The binder covered a face of the target built mostly from β-strands, with hydrophobic side chains in the middle and acidic residues around the rim, on loops, a strand and a neighbouring helix. The target was an ACT domain-containing protein from the Terrabacteria group, possibly just one domain of it, and the binder was a nanobody. Nothing was tested at the bench: all structures and effects on binding were a model's predictions.

Target sequence: MHEISIYHIEVKGLMDEDAFNATSPLEVAEVQADPAATMFIICTDQSGLIGLVRHLHRQGLVLLSVHRER

Starting nanobody: QVQLQESGGGLVQAGGSLRLSCAASGITFRGNLLAWYRQTPGKQRERIAIITSAGLTYYVDSVKGRFTISRDDAKNTMYLQMNSLIPEDTAVYYCNLRKFYYGGSEQFWGRGTQVTVSS

Structure prediction before any mutation:
Amino acid sequence: MHEISIYHIEVKGLMDEDAFNATSPLEVAEVQADPAATMFIICTDQSGLIGLVRHLHRQGLVLLSVHRER
Amino acid sequence: QVQLQESGGGLVQAGGSLRLSCAASGITFRGNLLAWYRQTPGKQRERIAIITSAGLTYYVDSVKGRFTISRDDAKNTMYLQMNSLIPEDTAVYYCNLRKFYYGGSEQFWGRGTQVTVSS
Repeated sequence: MHEISIYHIEVKGLMDEDAFNATSPLEVAEVQADPAATMFIICTDQSGLIGLVRHLHRQGLVLLSVHRER
Repeated sequence: QVQLQESGGGLVQAGGSLRLSCAASGITFRGNLLAWYRQTPGKQRERIAIITSAGLTYYVDSVKGRFTISRDDAKNTMYLQMNSLIPEDTAVYYCNLRKFYYGGSEQFWGRGTQVTVSS
């Protein structure tokens, strides 16, 4: 089942939405950013989420949390 | 045809309060990301408050504790309660809806409502 959901993702440190979206095949929407962490939202299925996590890792970003909205 | 319409703007003395509303037609708020932006002449539009489809809220530091964003999806309406207003809050305030689809989003904007805070 390729269920599409809204995911809330938190990474360590500041991350700029426009800069991230310029290099990512999946668009994210930043909802809060500060020096400790950035929270953003993405609409995707499970394989898109896995691809995003791999992309974050390749960019040296530290994943703090992933939460599915429902 | 999607239309967002702000209301509730006006002239208010410093220390006062205003409540802005945004109503939509042609699109539903439920399930979508909603925000308030503001803009002063010659500056970029800044996002000041955002509310997720699940009701989580986030604010920029300059308005935190003074402004409250809320949504009523049954009425297809979003609100911004603005308390303890200061002259620096003078701006045009815009309603924003961000509709997500797989891997992307589409944004819709209102026409804006002027808020003027006199000293």

Residues were numbered sequentially along each chain, with no antibody scheme. Every swap was in the binder, and each mutant was built on, and compared with, the best design so far.

We began with Y102P in CDR3. The tyrosine lay against target I4, T44 and D45 and hydrogen-bonded to D45. With proline present, the predicted hold on the target loosened sharply. No reliable bound structure emerged. Proline has neither the ring's reach nor its hydroxyl, and it constrains the backbone, any of which could have mattered.

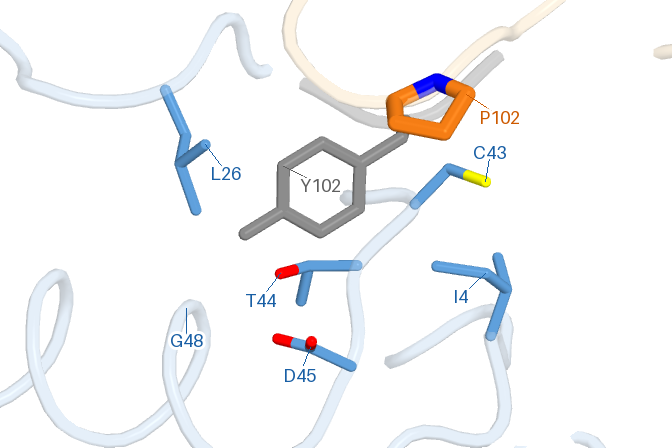
Y102P near target I4, T44 and D45, with the old side chain gray, the new one orange and target residues blue. Only one of the repeated predictions is pictured each time, with dashes for its possible hydrogen bonds; the text follows the consensus of the predictions, so the two can differ.

G104R replaced a CDR3 glycine that only grazed target E27. Predicted binding was better than that of the best design so far, and the swap was kept. The arginine hydrogen-bonded to the backbone of target P25. Three more hydrogen bonds appeared: binder R47 to the backbone of target V31, binder Y102 to target T44, and the backbone of binder S105 to target E27. The long side chain may have steadied the loop against this acidic edge.

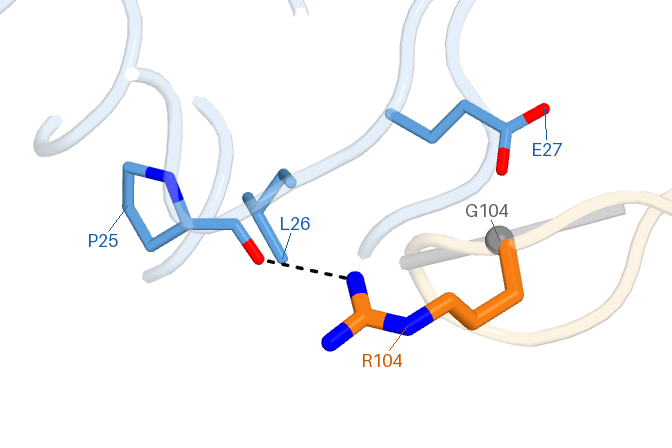
G104R beside target P25, L26 and E27.

Y58Q changed a CDR2 tyrosine that rested on target V31 and Q32. The result was a far worse predicted binder. The model could not place it with confidence, perhaps because a flexible, polar glutamine made a poor substitute for a flat ring over valine.

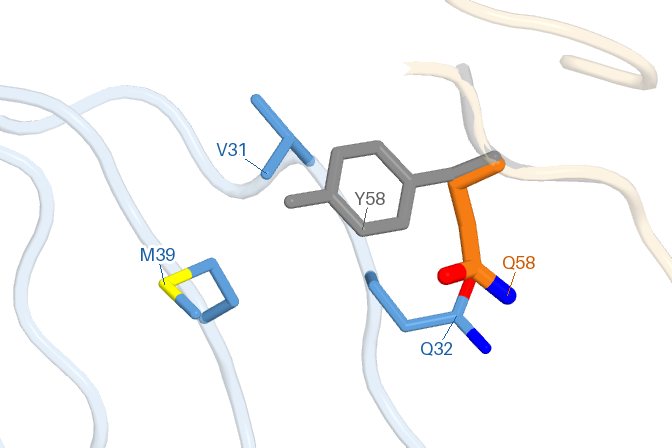
Y58Q, overlaid on the earlier pose, with target V31 and Q32.

Next came L33Y in CDR1, where the leucine touched target V31. Computed affinity worsened. The tyrosine reached target I6 and I41 and hydrogen-bonded to H8 and E69, but binder T52 lost its contacts with target H8 and I41, and binder A54 lost a backbone hydrogen bond to target E69. The larger ring probably won its contacts at the expense of CDR2.

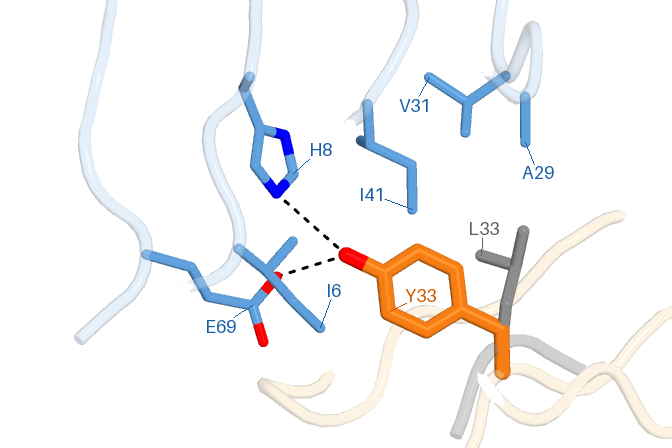
L33Y among target I6, H8, V31, I41 and E69.

G103K added a side chain to a CDR3 glycine whose backbone hydrogen-bonded to the backbones of target E27 and C43. With lysine there, the modelled grip held about steady, and the swap was not adopted. Both backbone bonds survived and the lysine leaned on target L26, while binder Y102 lost its bond to target T44. Glycine was evidently not essential, though the small gain and loss may have cancelled.

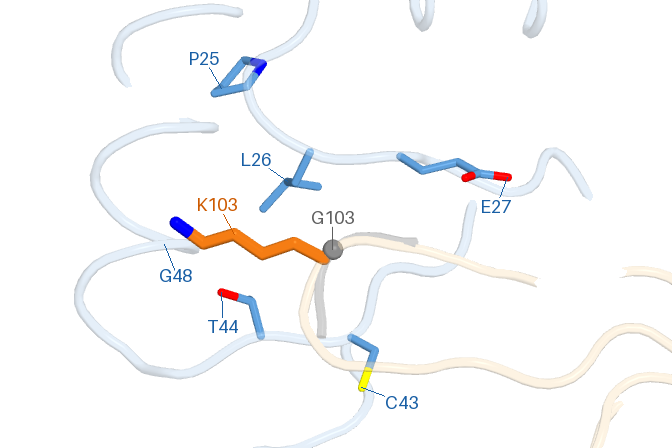
G103K with target L26, E27, C43 and T44.

F100L altered the CDR3 residue that sat on target I6, A29, I41 and C43. Binding was predicted to be better than before, so leucine was carried forward. It touched only target I6 and I41. The contacts alone did not explain the gain, although a smaller hydrophobic side chain may have fitted the strand surface with less strain.

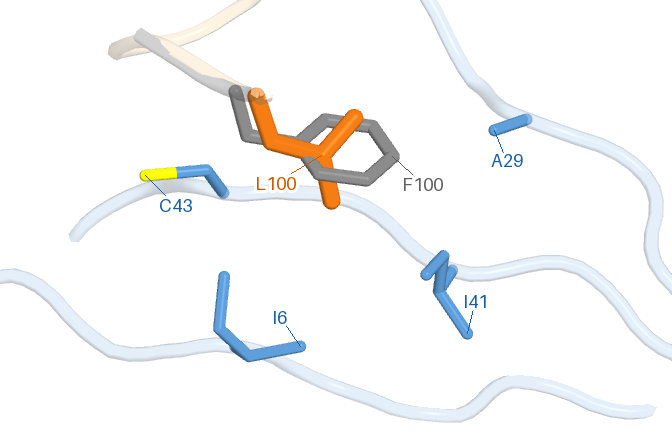
F100L over target I6, A29, I41 and C43.

F29V+T52E changed one residue in CDR1 and one in CDR2, neither of which made a lasting target contact at this stage. The pair gave a better predicted binder, and both swaps were kept. Binder V29 stayed off the target, whereas E52 lay against target V31 and I41, close to the like charge of E69. Packing by the glutamate's carbon stem may have outweighed the repulsion, but this mutant could not apportion credit between the swaps.

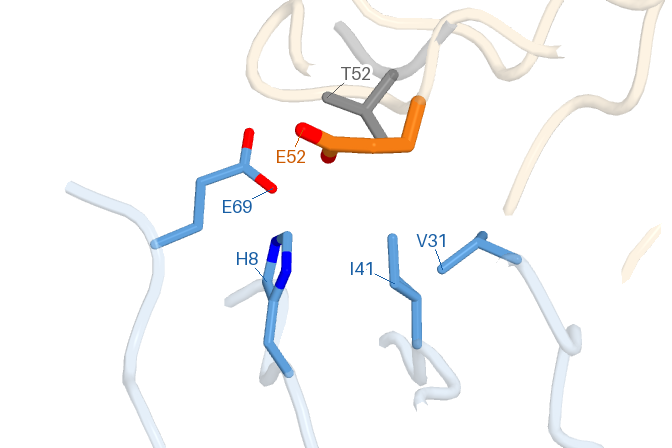
T52E with target H8, V31, I41 and E69.

R98L replaced a CDR3 arginine that formed salt bridges with target E17 and E27, hydrogen-bonded to the backbone of V28 and touched A29. Predicted affinity fell steeply. No dependable complex was found. Leucine could supply none of those polar interactions and would probably have left two target carboxylates without their partner.

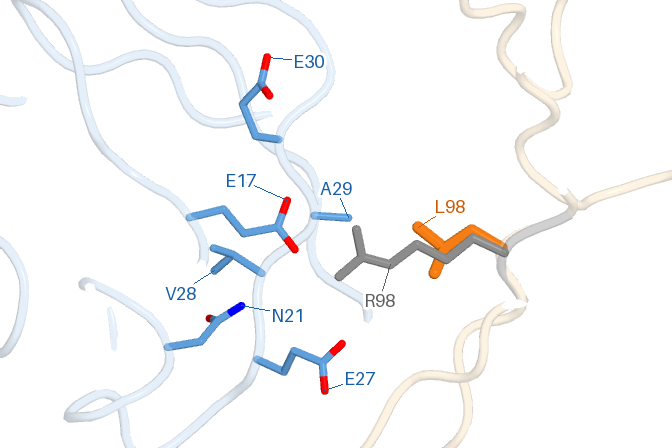
R98L, overlaid on the earlier pose, near target E17, E27, V28 and A29.

E52T+Y58F restored the original threonine and removed the tyrosine's hydroxyl. Binder E52 had contacted target V31 and I41, and Y58 had covered target V31 and Q32. With both swaps present, the computed hold loosened greatly. The binder shifted, putting T52 on target V28 and F58 on target C43, and both R98 and S105 lost their bonds to target E27. Changes in CDR2 thus seemed to have unseated CDR3 as well.

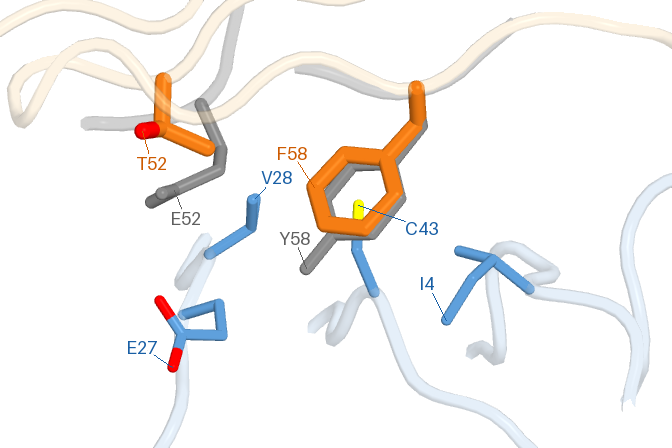
E52T+Y58F with target I4, E27, V28 and C43, the old binder overlaid on the new pose.

Y58F was then made alone, at the ring covering target V31 and Q32. Predicted binding was on par with that of the best design so far, which kept its tyrosine. Phenylalanine made the same contacts, and binder E52 gained a hydrogen bond to target H8. The ring therefore appeared to matter more than the hydroxyl. This also traced the preceding loss to E52T, either alone or in combination with Y58F.

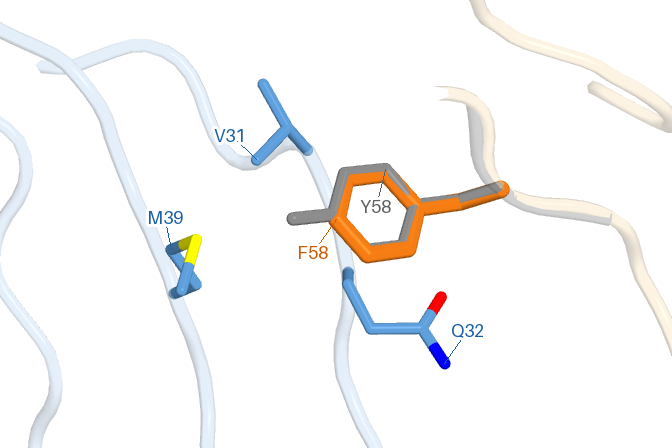
Y58F beside target V31 and Q32.

R98T returned to the arginine that bridged target E17 and E27 and contacted V28 and A29. It made a much worse binder in the prediction. No trustworthy pose resulted. Since polar threonine fared as poorly as leucine, the position probably needed arginine's length and positive charge.

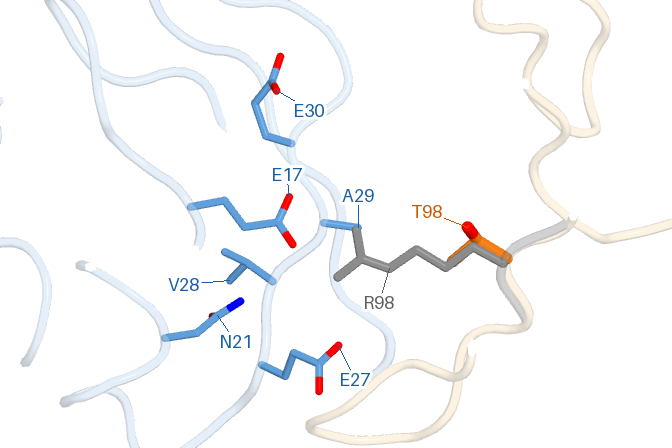
R98T, overlaid on the earlier pose, near target E17, E27, V28 and A29.

E52M+G103L replaced the glutamate on target V31 and I41 and the glycine bonded to the backbones of target E27 and C43. Modelled affinity dropped heavily. The binder had no convincing placement. Methionine may have missed a polar role of the glutamate, or leucine may have crowded the backbone pairing; the two could not be separated.

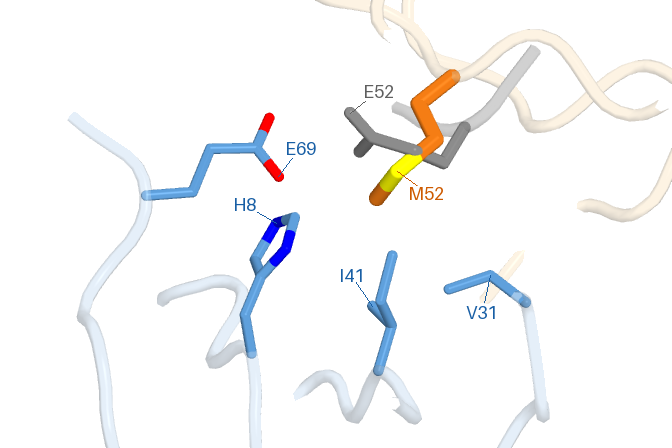
E52M, overlaid on the earlier pose, with target H8, V31, I41 and E69.

E52N+G103Y revisited the same two residues, one packed on target V31 and I41, the other paired with target E27 and C43. Once these swaps were in, the expected hold was far looser. Again the pose was unresolved. Asparagine had a shorter stem for packing and tyrosine added considerable bulk, so either could have been responsible. Having accepted lysine earlier, position 103 could not be assumed to reject every side chain.

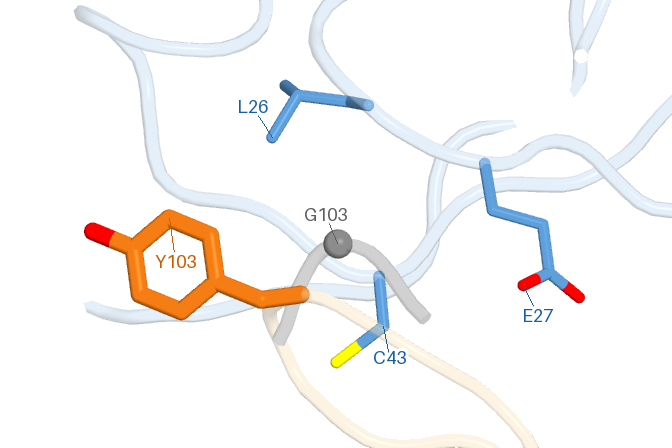
G103Y, overlaid on the earlier pose, near target L26, E27 and C43.

Y102H+S105K changed two CDR3 residues. The tyrosine packed on target I4, T44 and D45 and hydrogen-bonded to the latter two, while the serine bonded to target E27 through both backbone and side chain. Predicted binding was far below that of the best design so far. The model settled on no reliable arrangement. Lysine near a glutamate might look attractive, but the pair probably disturbed short, geometrically precise bonds at one or both sites.

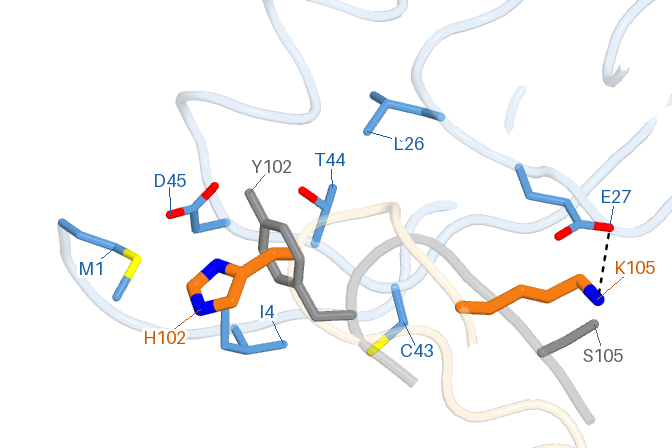
Y102H+S105K with target I4, E27, T44 and D45.

Y102R put a positive charge in place of the ring that contacted target I4, T44 and D45. The outcome was a far weaker predicted binder. Arginine retained only the contact with target I4 and formed no salt bridge to D45. New contacts of binder L33 with target V31 and binder E52 with target H8 did not compensate. As with proline, losing the tyrosine's shape and hydrogen bonds was the likely cost.

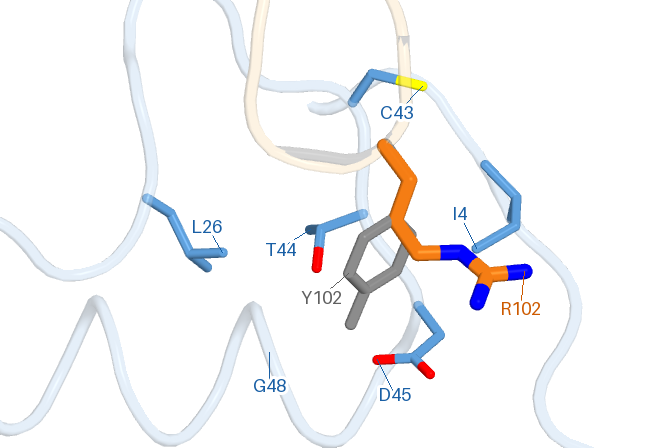
Y102R near target I4, T44 and D45.

L100V+G103D shortened the leucine, by now touching only target I6, and replaced the glycine paired with target E27 and C43. Computed affinity worsened greatly. No credible bound position was found. Valine may have fallen short of the hydrophobic surface, or aspartate may have been repelled by target E27; neither was tested alone.

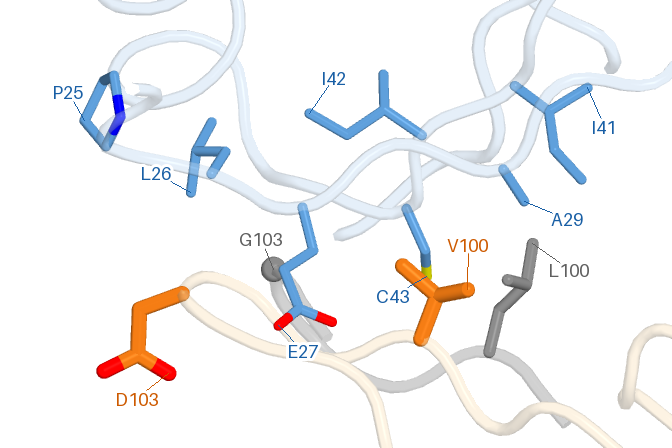
L100V+G103D among target L26, E27, A29, I41 and C43.

I50Y enlarged a CDR2 residue that sat on target V31. With tyrosine present, the predicted grip slackened severely. The ring still touched V31, and binder L33, R47 and E52 gained contacts with target I41, E30 and H8, respectively. However, binder E52 came off target V31, A54 came off target E69, and R98 lost its salt bridge to target E27. The extra bulk probably wedged the interface out of its close fit.

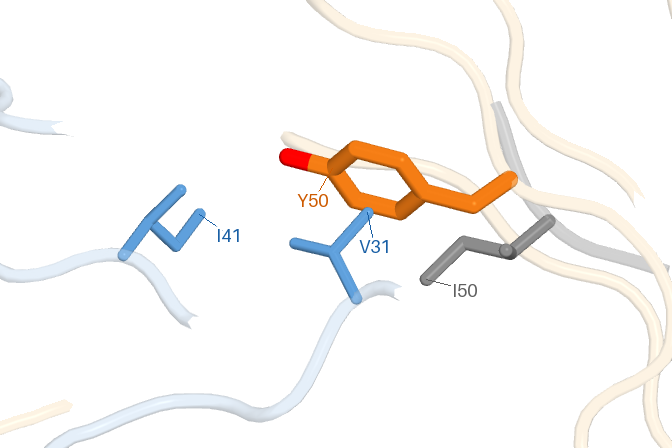
I50Y with target V31 and I41.

Y58N+Y102F altered the tyrosine on target V31 and Q32 and the one on target I4, T44 and D45. Binding was predicted to be much worse than for the best design so far. The complex could not be modelled with confidence. Losing the ring at 58 echoed Y58Q, while phenylalanine at 102 lacked a hydroxyl for hydrogen bonding, and either or both could have caused the drop.

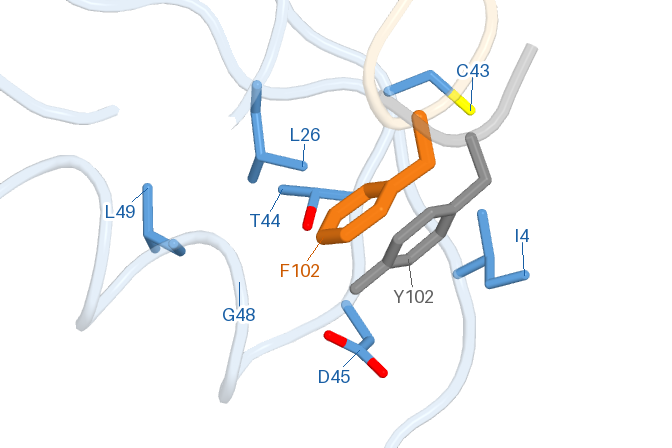
Y102F, overlaid on the earlier pose, near target I4, T44 and D45.

The best design overall carried F29V+T52E+F100L+G104R. Its interface was modelled with confidence, and it was predicted to bind far better than the starting nanobody.

Final nanobody: QVQLQESGGGLVQAGGSLRLSCAASGITVRGNLLAWYRQTPGKQRERIAIIESAGLTYYVDSVKGRFTISRDDAKNTMYLQMNSLIPEDTAVYYCNLRKLYYGRSEQFWGRGTQVTVSS

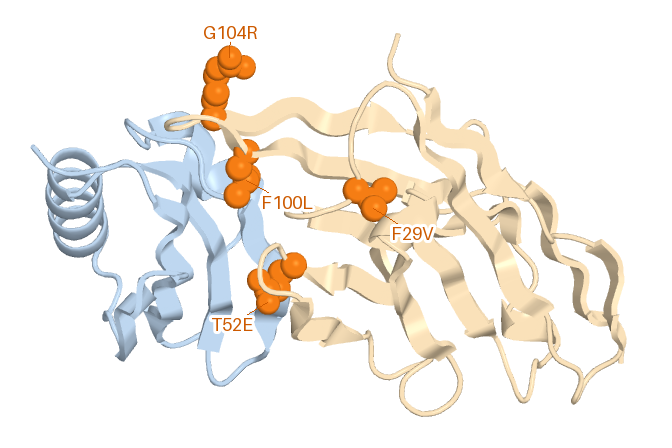
The final complex, with the target pale blue, the binder pale orange and side chains that differ from the start as orange spheres.

At the acidic rim, the predictions favored arginine at binder position 98, bridging target E17 and E27, and an arginine at 104, which reached the backbone of target P25 when introduced. They favored tyrosine at 102 against target I4, T44 and D45. The backbone of binder 103 paired with target E27 and C43, whether it carried glycine or lysine. Binder S105 bonded to target E27, framework R47 to target E30, and S53 to target E69, though none of these three was varied alone.

On the hydrophobic strands, the predictions favored moderate size: leucine at binder 100 over target I6, leucine at 33 and isoleucine at 50. Position 58 did best with an aromatic ring, tyrosine or phenylalanine, over target V31 and Q32. Glutamate at 52, carried along with V29, was preferred despite nearby target E69. The changes to avoid were tyrosine at 33 or 50, a short uncharged residue at 98, a small polar replacement for the ring at 58, and proline or arginine at 102.